# Mutating a minibinder against a YafQ family toxin

The starting design is a 68-residue minibinder that lays two helices and their connecting loop against a type II toxin-antitoxin system YafQ family toxin from the Terrabacteria group.

Target sequence: MKKIIHAGKFDKDLKRMERRGVDVEKLFEVVANLANGLALEPRFEDHPLHGKLANKRDCHISPDWVLIYSIDEKVLVLYRTGSHSELYG

Starting design: NELEKARLQQLGLQFGFPSASLERWIRRQFSKLPGGEEAYREYLKRLAEYKKEEEREREREREREREQ

Binder helix 1 rests L11 on target M1 and A32, and F15 on target F28 and V31. From the loop, F17 reaches target L14 and K15. Helix 2 gathers S21, L22 and W25 around target F28, while its R28 forms a salt bridge with target E25.

All structures and binding changes here come from computational prediction, not from laboratory measurement. Each candidate is compared with the baseline, the best design so far.

## W25I

Binder W25, in helix 2, lies across target E25, F28 and E29. Isoleucine is predicted to weaken binding. No reliable pose emerges, but a short, branched side chain probably cannot span the helical surface that the indole covers.

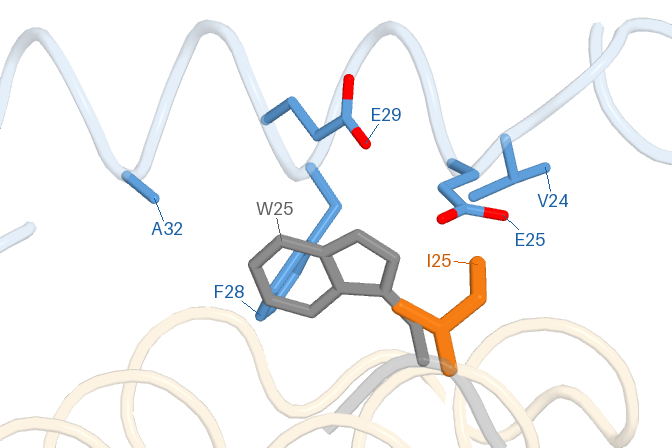
W25I near target E25, F28 and E29, with the old side chain gray, the new one orange and target residues blue. Each close-up shows one of several predicted models, with close polar atoms joined by dashes; the text goes by what most predictions agree on, which may be fewer bonds.

## L11F/F17Q

Binder L11 touches target M1 and A32, and binder F17 touches target L14 and K15. Predicted affinity is essentially unchanged, and the baseline stays. F11 adds target I4 and V31, while Q17 sits against target H6. A gain may offset a loss, though the pair cannot establish that.

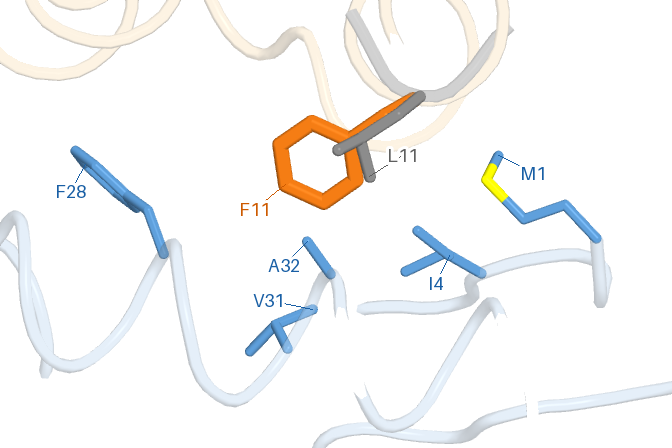
L11F among target M1, I4, V31 and A32.

## L11A

Alanine trims the binder leucine lying between target M1 and A32. The result is a large predicted loss, with no dependable placement of the binder. A methyl group is presumably too small to bridge these nonpolar residues.

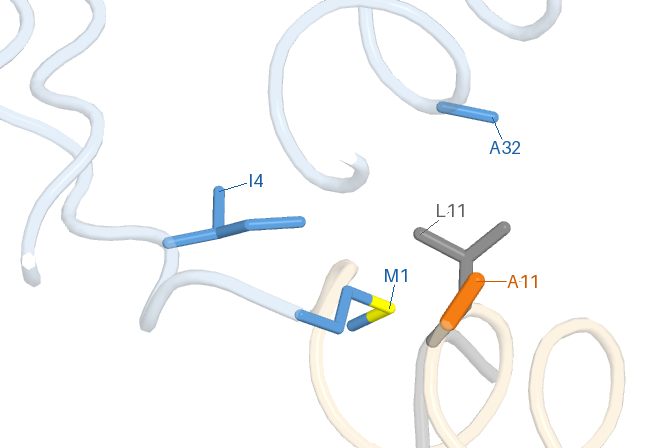
L11A beside target M1, I4 and A32.

## Q10E

Binder Q10, in helix 1, leans on target M1. Glutamate is computed to be about neutral and is not kept. E10 holds the same contact, suggesting that length matters more here than charge.

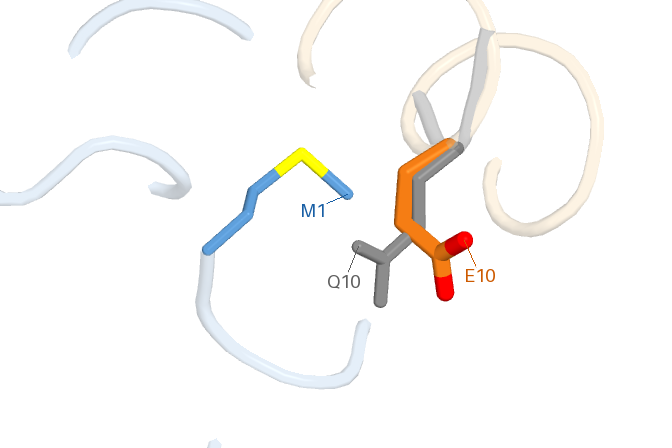
Q10E next to target M1.

## R7I/S19Y

Binder R7, in helix 1, grazes target M1 and N36, and S19, in the binder loop, brushes target E18 and F28. The double mutant is a poorer predicted binder. Its pose is uncertain, and such light original contacts do not explain the loss.

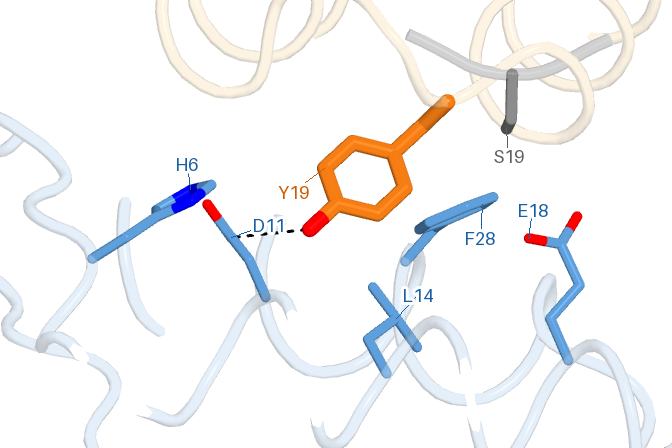
S19Y with target L14, E18 and F28.

## F15D

Binder F15 sets its ring against target F28 and V31 and hydrogen-bonds through its backbone to target H6. With aspartate, predicted affinity decreases sharply. The complex is not confidently modelled; burying a carboxylate in a hydrophobic patch is the likely cost.

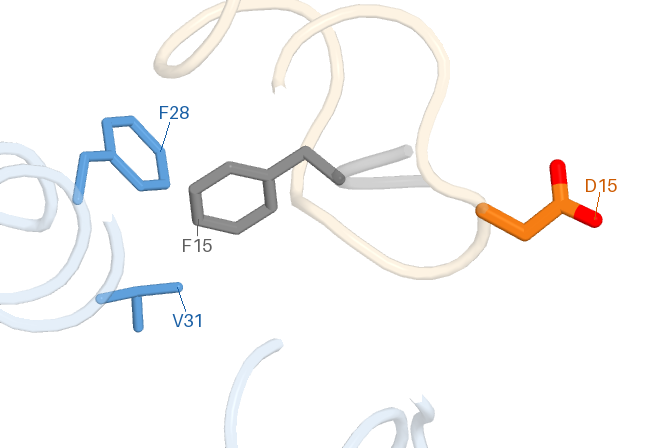
F15D overlaid on the earlier design's pose, beside target F28 and V31.

## L22Y

Binder L22, in helix 2, rests on target F28. Tyrosine leaves predicted binding about where it was and is not carried forward. Y22 still meets target F28, and binder F15 picks up target H6, F10 and L78. Lost contacts, from binder Q14 to target K2 and binder S21 to target F28, may cancel the benefit.

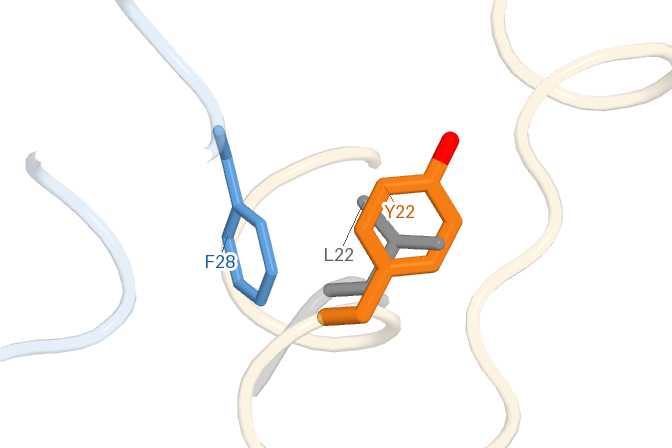
L22Y against target F28.

## W25H

Histidine replaces the binder tryptophan covering target E25, F28 and E29. This is computed to be strongly unfavorable, and no clear pose results. Aromaticity alone seems insufficient, the imidazole being smaller and more polar than an indole.

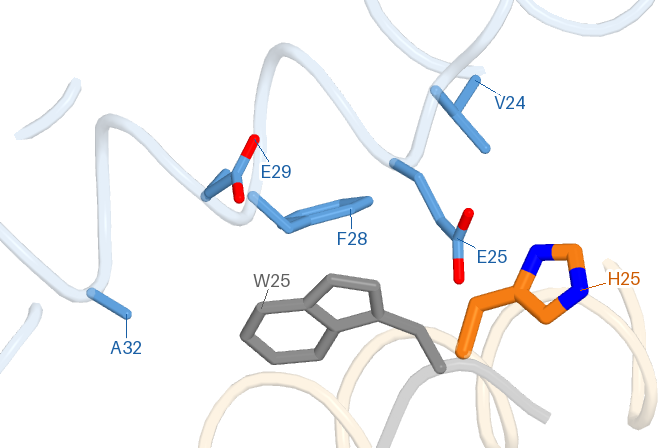
W25H near target E25, F28 and E29.

## L22F

The binder leucine on target F28 now becomes phenylalanine. The mutation is predicted to strengthen binding and enters the baseline. F22 keeps that contact, and binder F15 gains target I4, H6 and F10, although binder Q14 loses its hydrogen bond to target K2. Tyrosine gives similar rearrangements without a predicted gain, so the site may favor a ring with no hydroxyl to accommodate.

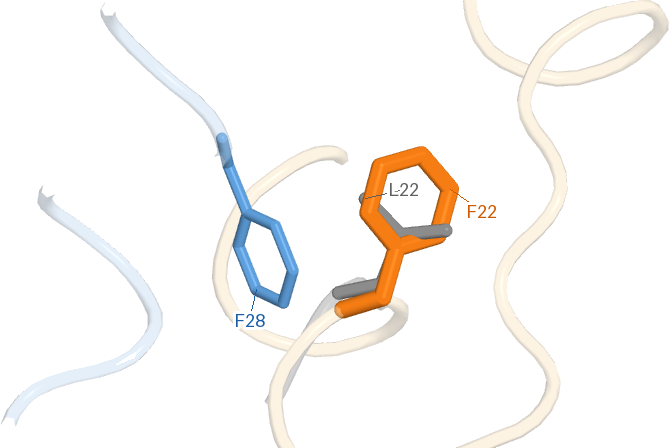
L22F against target F28.

## R7V/F17Q

In this baseline, binder R7 contacts target N36, and binder F17 contacts target L14, K15 and F28. Predicted affinity decreases when both are mutated. V7 turns to target M1, Q17 only skims target H6, D11 and K15, and binder F15 trades target I4 and L78 for L14. Losing the loop's ring is a plausible cause, but this candidate does not isolate it.

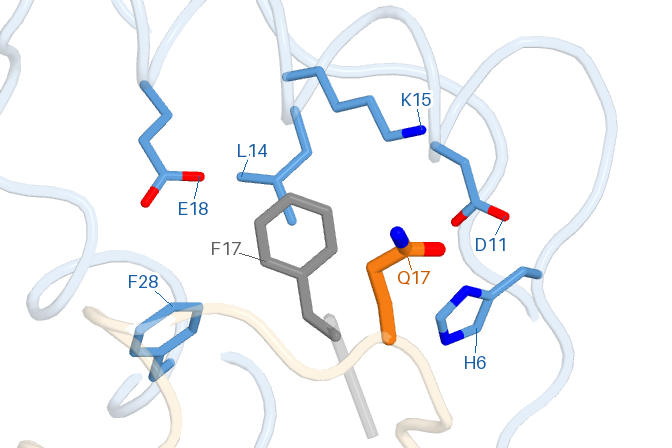
F17Q with target H6, D11, L14, K15 and F28.

## F15M/G16N

Binder F15 now touches target I4, H6, F10, F28, V31 and L78, while its loop neighbor G16 has no lasting target contact. Together the mutations bring a predicted gain, and both join L22F in the baseline.

M15 retains target F28 and V31 and the backbone hydrogen bond to target H6, which N16 hardly reaches. Meanwhile binder F17 gains target H6, F10 and V31. A slimmer methionine may make room for that ring, or asparagine may reshape the loop; their contributions cannot be separated.

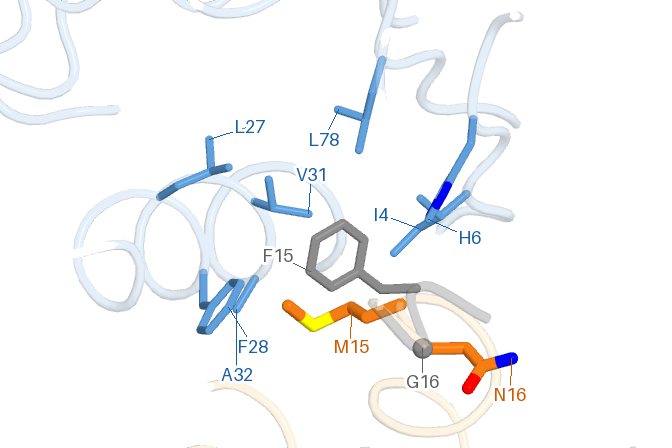
F15M/G16N with target I4, H6, F28, V31 and L78.

## F17Q

Binder F17 now nestles among target H6, F10, L14, F28, V31 and L78. Glutamine alone makes a far poorer predicted binder, without a trustworthy pose. A polar amide probably suits this largely hydrophobic pocket badly. The milder outcomes of the earlier F17Q pairs may reflect binder F15 being available to cover part of it.

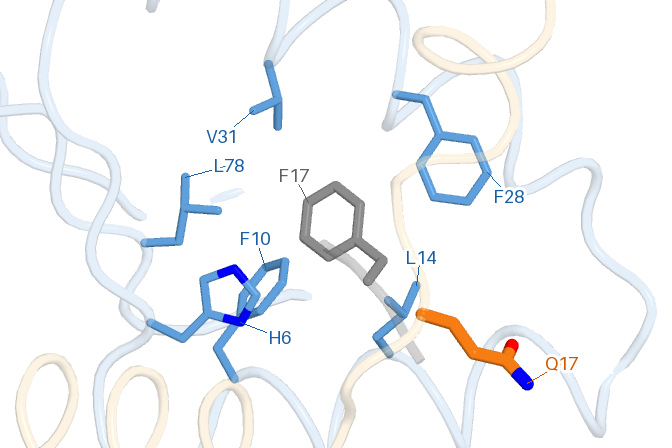
F17Q overlaid on the earlier design's pose, among target F10, L14, F28 and L78.

## S21G

Binder S21, in helix 2, hydrogen-bonds to target E18 and touches target F28. Glycine is computed to be favorable and is carried forward. G21 bonds to target E18 through its backbone. Glycine usually costs helix stability, but here removing the side chain may let the main chain approach the carboxylate more closely.

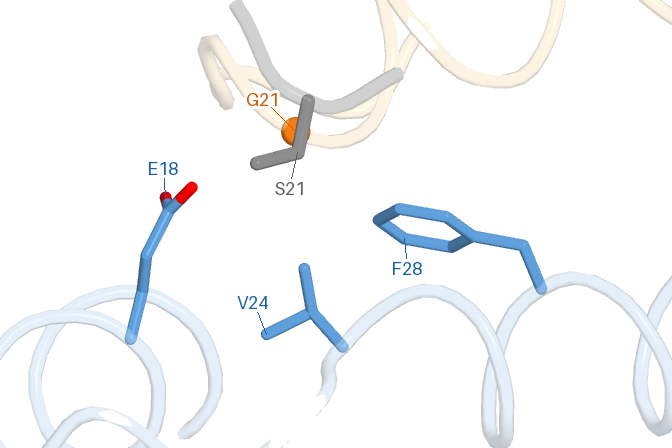
S21G near target E18, V24 and F28.

## S19N

In the binder loop, S19 also hydrogen-bonds to target E18. Asparagine gives a predicted loss. N19 keeps its own bond, but binder G21 loses its bond to target E18 and binder P18 leaves target K15. The longer side chain seems to displace its neighbors.

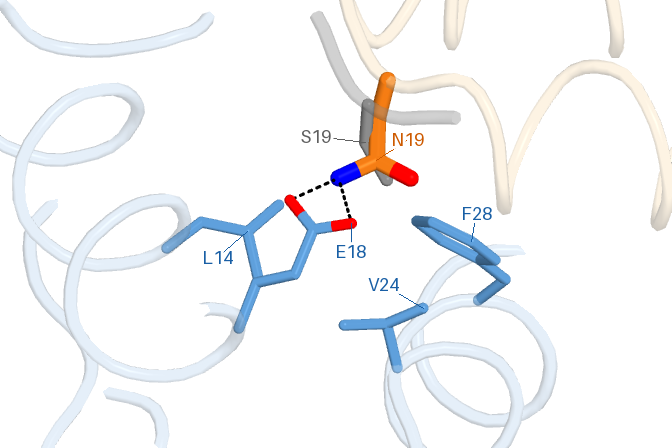
S19N near target L14, E18 and F28.

## M15T

Binder M15 lies on target F28 and V31, its backbone bonded to target H6. Threonine is predicted to weaken binding greatly, and the binder's position becomes uncertain. Short, polar and beta-branched, it probably underfills the site and suits the helix less well.

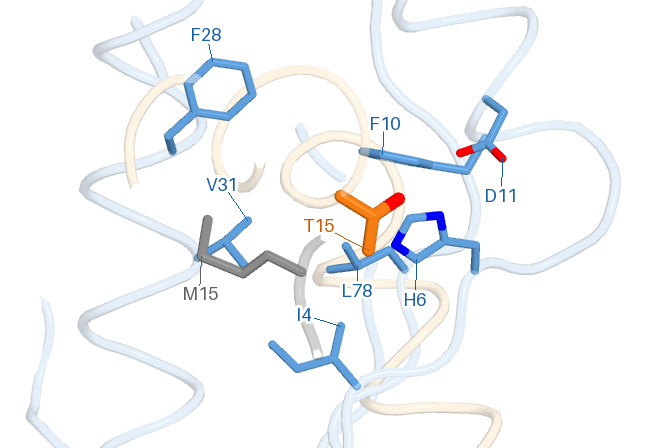
M15T overlaid on the earlier design's pose, with target H6, F28 and V31.

## W25N

Binder W25 now covers target E25, F28, E29 and A32, with a hydrogen bond to target E29. Predicted affinity decreases steeply with asparagine, and no convincing pose is found. An amide can donate a hydrogen bond but, like isoleucine and histidine, presumably offers too little surface.

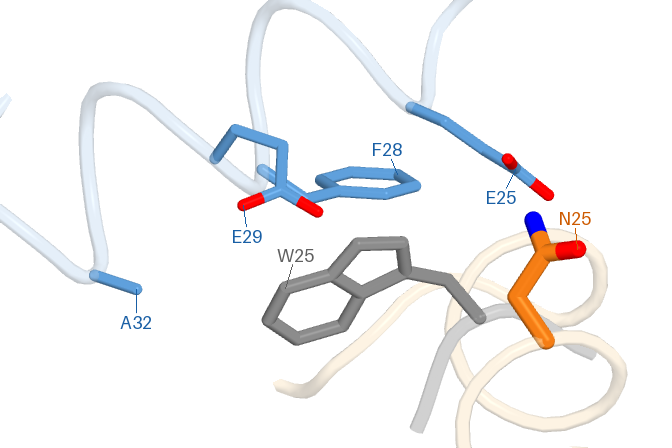
W25N overlaid on the earlier design's pose, with target E25, F28, E29 and A32.

## L11W/M15L

Binder L11 sits on target M1 and A32, and binder M15 on target F28 and V31. The pair is computed to be highly unfavorable. W11 keeps the same partners, while L15 holds the backbone bond to target H6 but exchanges target F28 and V31 for I4. Binder Q10 loses target M1, and binder Q14 loses both its packing and its hydrogen bond with target I4. Either tryptophan's bulk or leucine's branching could be unseating helix 1.

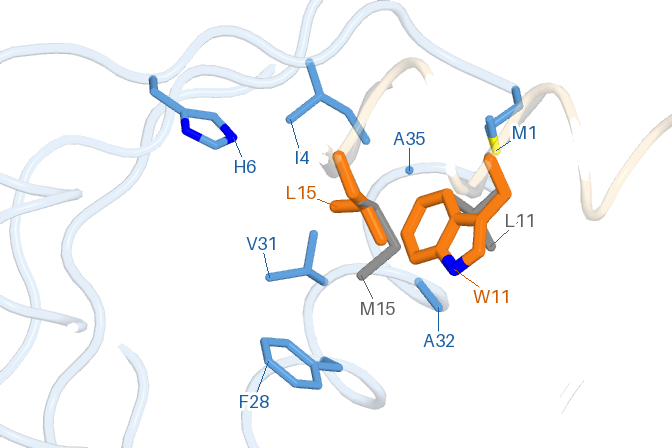
L11W/M15L with target M1, I4, F28, V31 and A32.

## Q14I/F17V

Binder Q14 lies along target K3 and I4, bonding to the latter's backbone, and binder F17 fills the hydrophobic pocket. Mutating both produces a large predicted loss and no reliable pose. Isoleucine's side chain cannot hydrogen-bond and valine lacks the ring's reach, so either or both may be responsible.

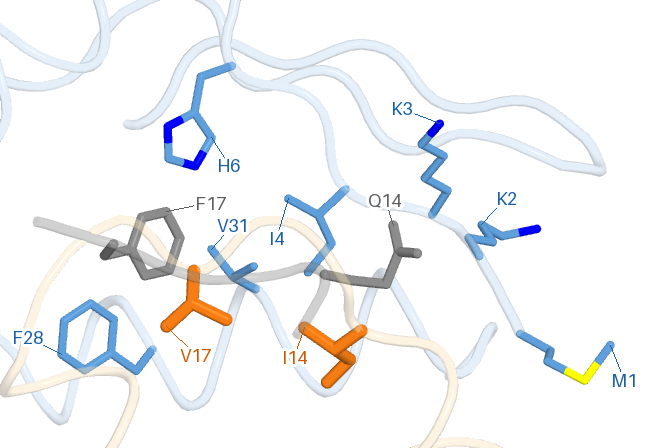
Q14I/F17V with target K3, I4, H6, F28 and V31.

## P18W/S19W

Binder P18 rests on target D11 and K15, and binder S19 bonds to target E18. The candidate with two tryptophans is a much poorer predicted binder, and its placement is unresolved. The bulky rings probably crowd a close-fitting loop that also loses proline's rigidity and serine's hydroxyl.

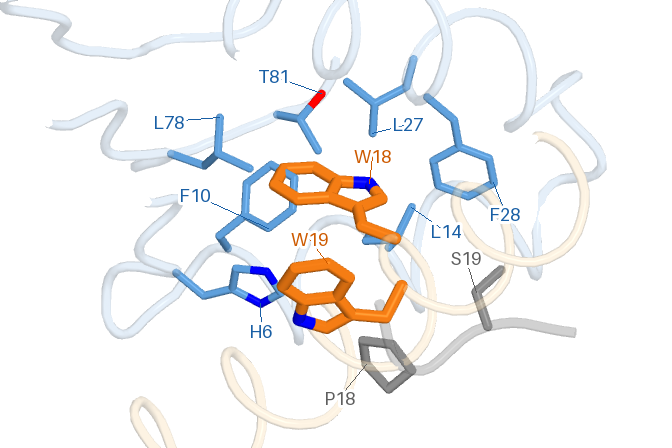
P18W/S19W overlaid on the earlier design's pose, with target H6, F10, L14 and F28.

## F15M/G16N/S21G/L22F

The best design of the run carries these four mutations. It is a far better predicted binder than the start, with a confidently modelled interface.

Final design: NELEKARLQQLGLQMNFPSAGFERWIRRQFSKLPGGEEAYREYLKRLAEYKKEEEREREREREREREQ

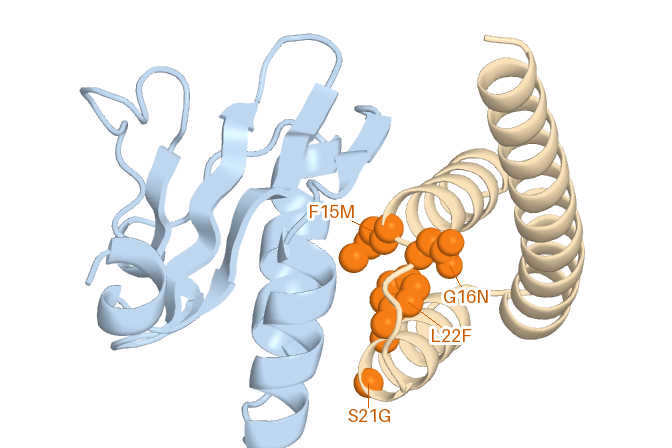
The whole final complex, with the target pale blue, the binder pale orange and side chains that differ from the start as orange spheres.

## What this target wants from a binder

The predictions favor hydrophobic coverage around target F28. On the binder, that means phenylalanine at 17 in the pocket lined by target F10, L14, V31 and L78, phenylalanine at 22, and a broad tryptophan at 25. Methionine at 15 is favored together with asparagine at 16. Position 11 appears to need a substantial nonpolar side chain, such as leucine, against target M1 and A32.

Around this core, the favored design bonds binder Q14 to the backbone of target I4, the backbone of binder M15 to target H6, and the small binder residues S19 and G21 to target E18. It also retains the salt bridge from binder R28 to target E25, whose contribution is untested.

The predictions argue against shrinking binder positions 11 or 25, placing polar side chains at 15 or in the pocket at 17, and enlarging position 19.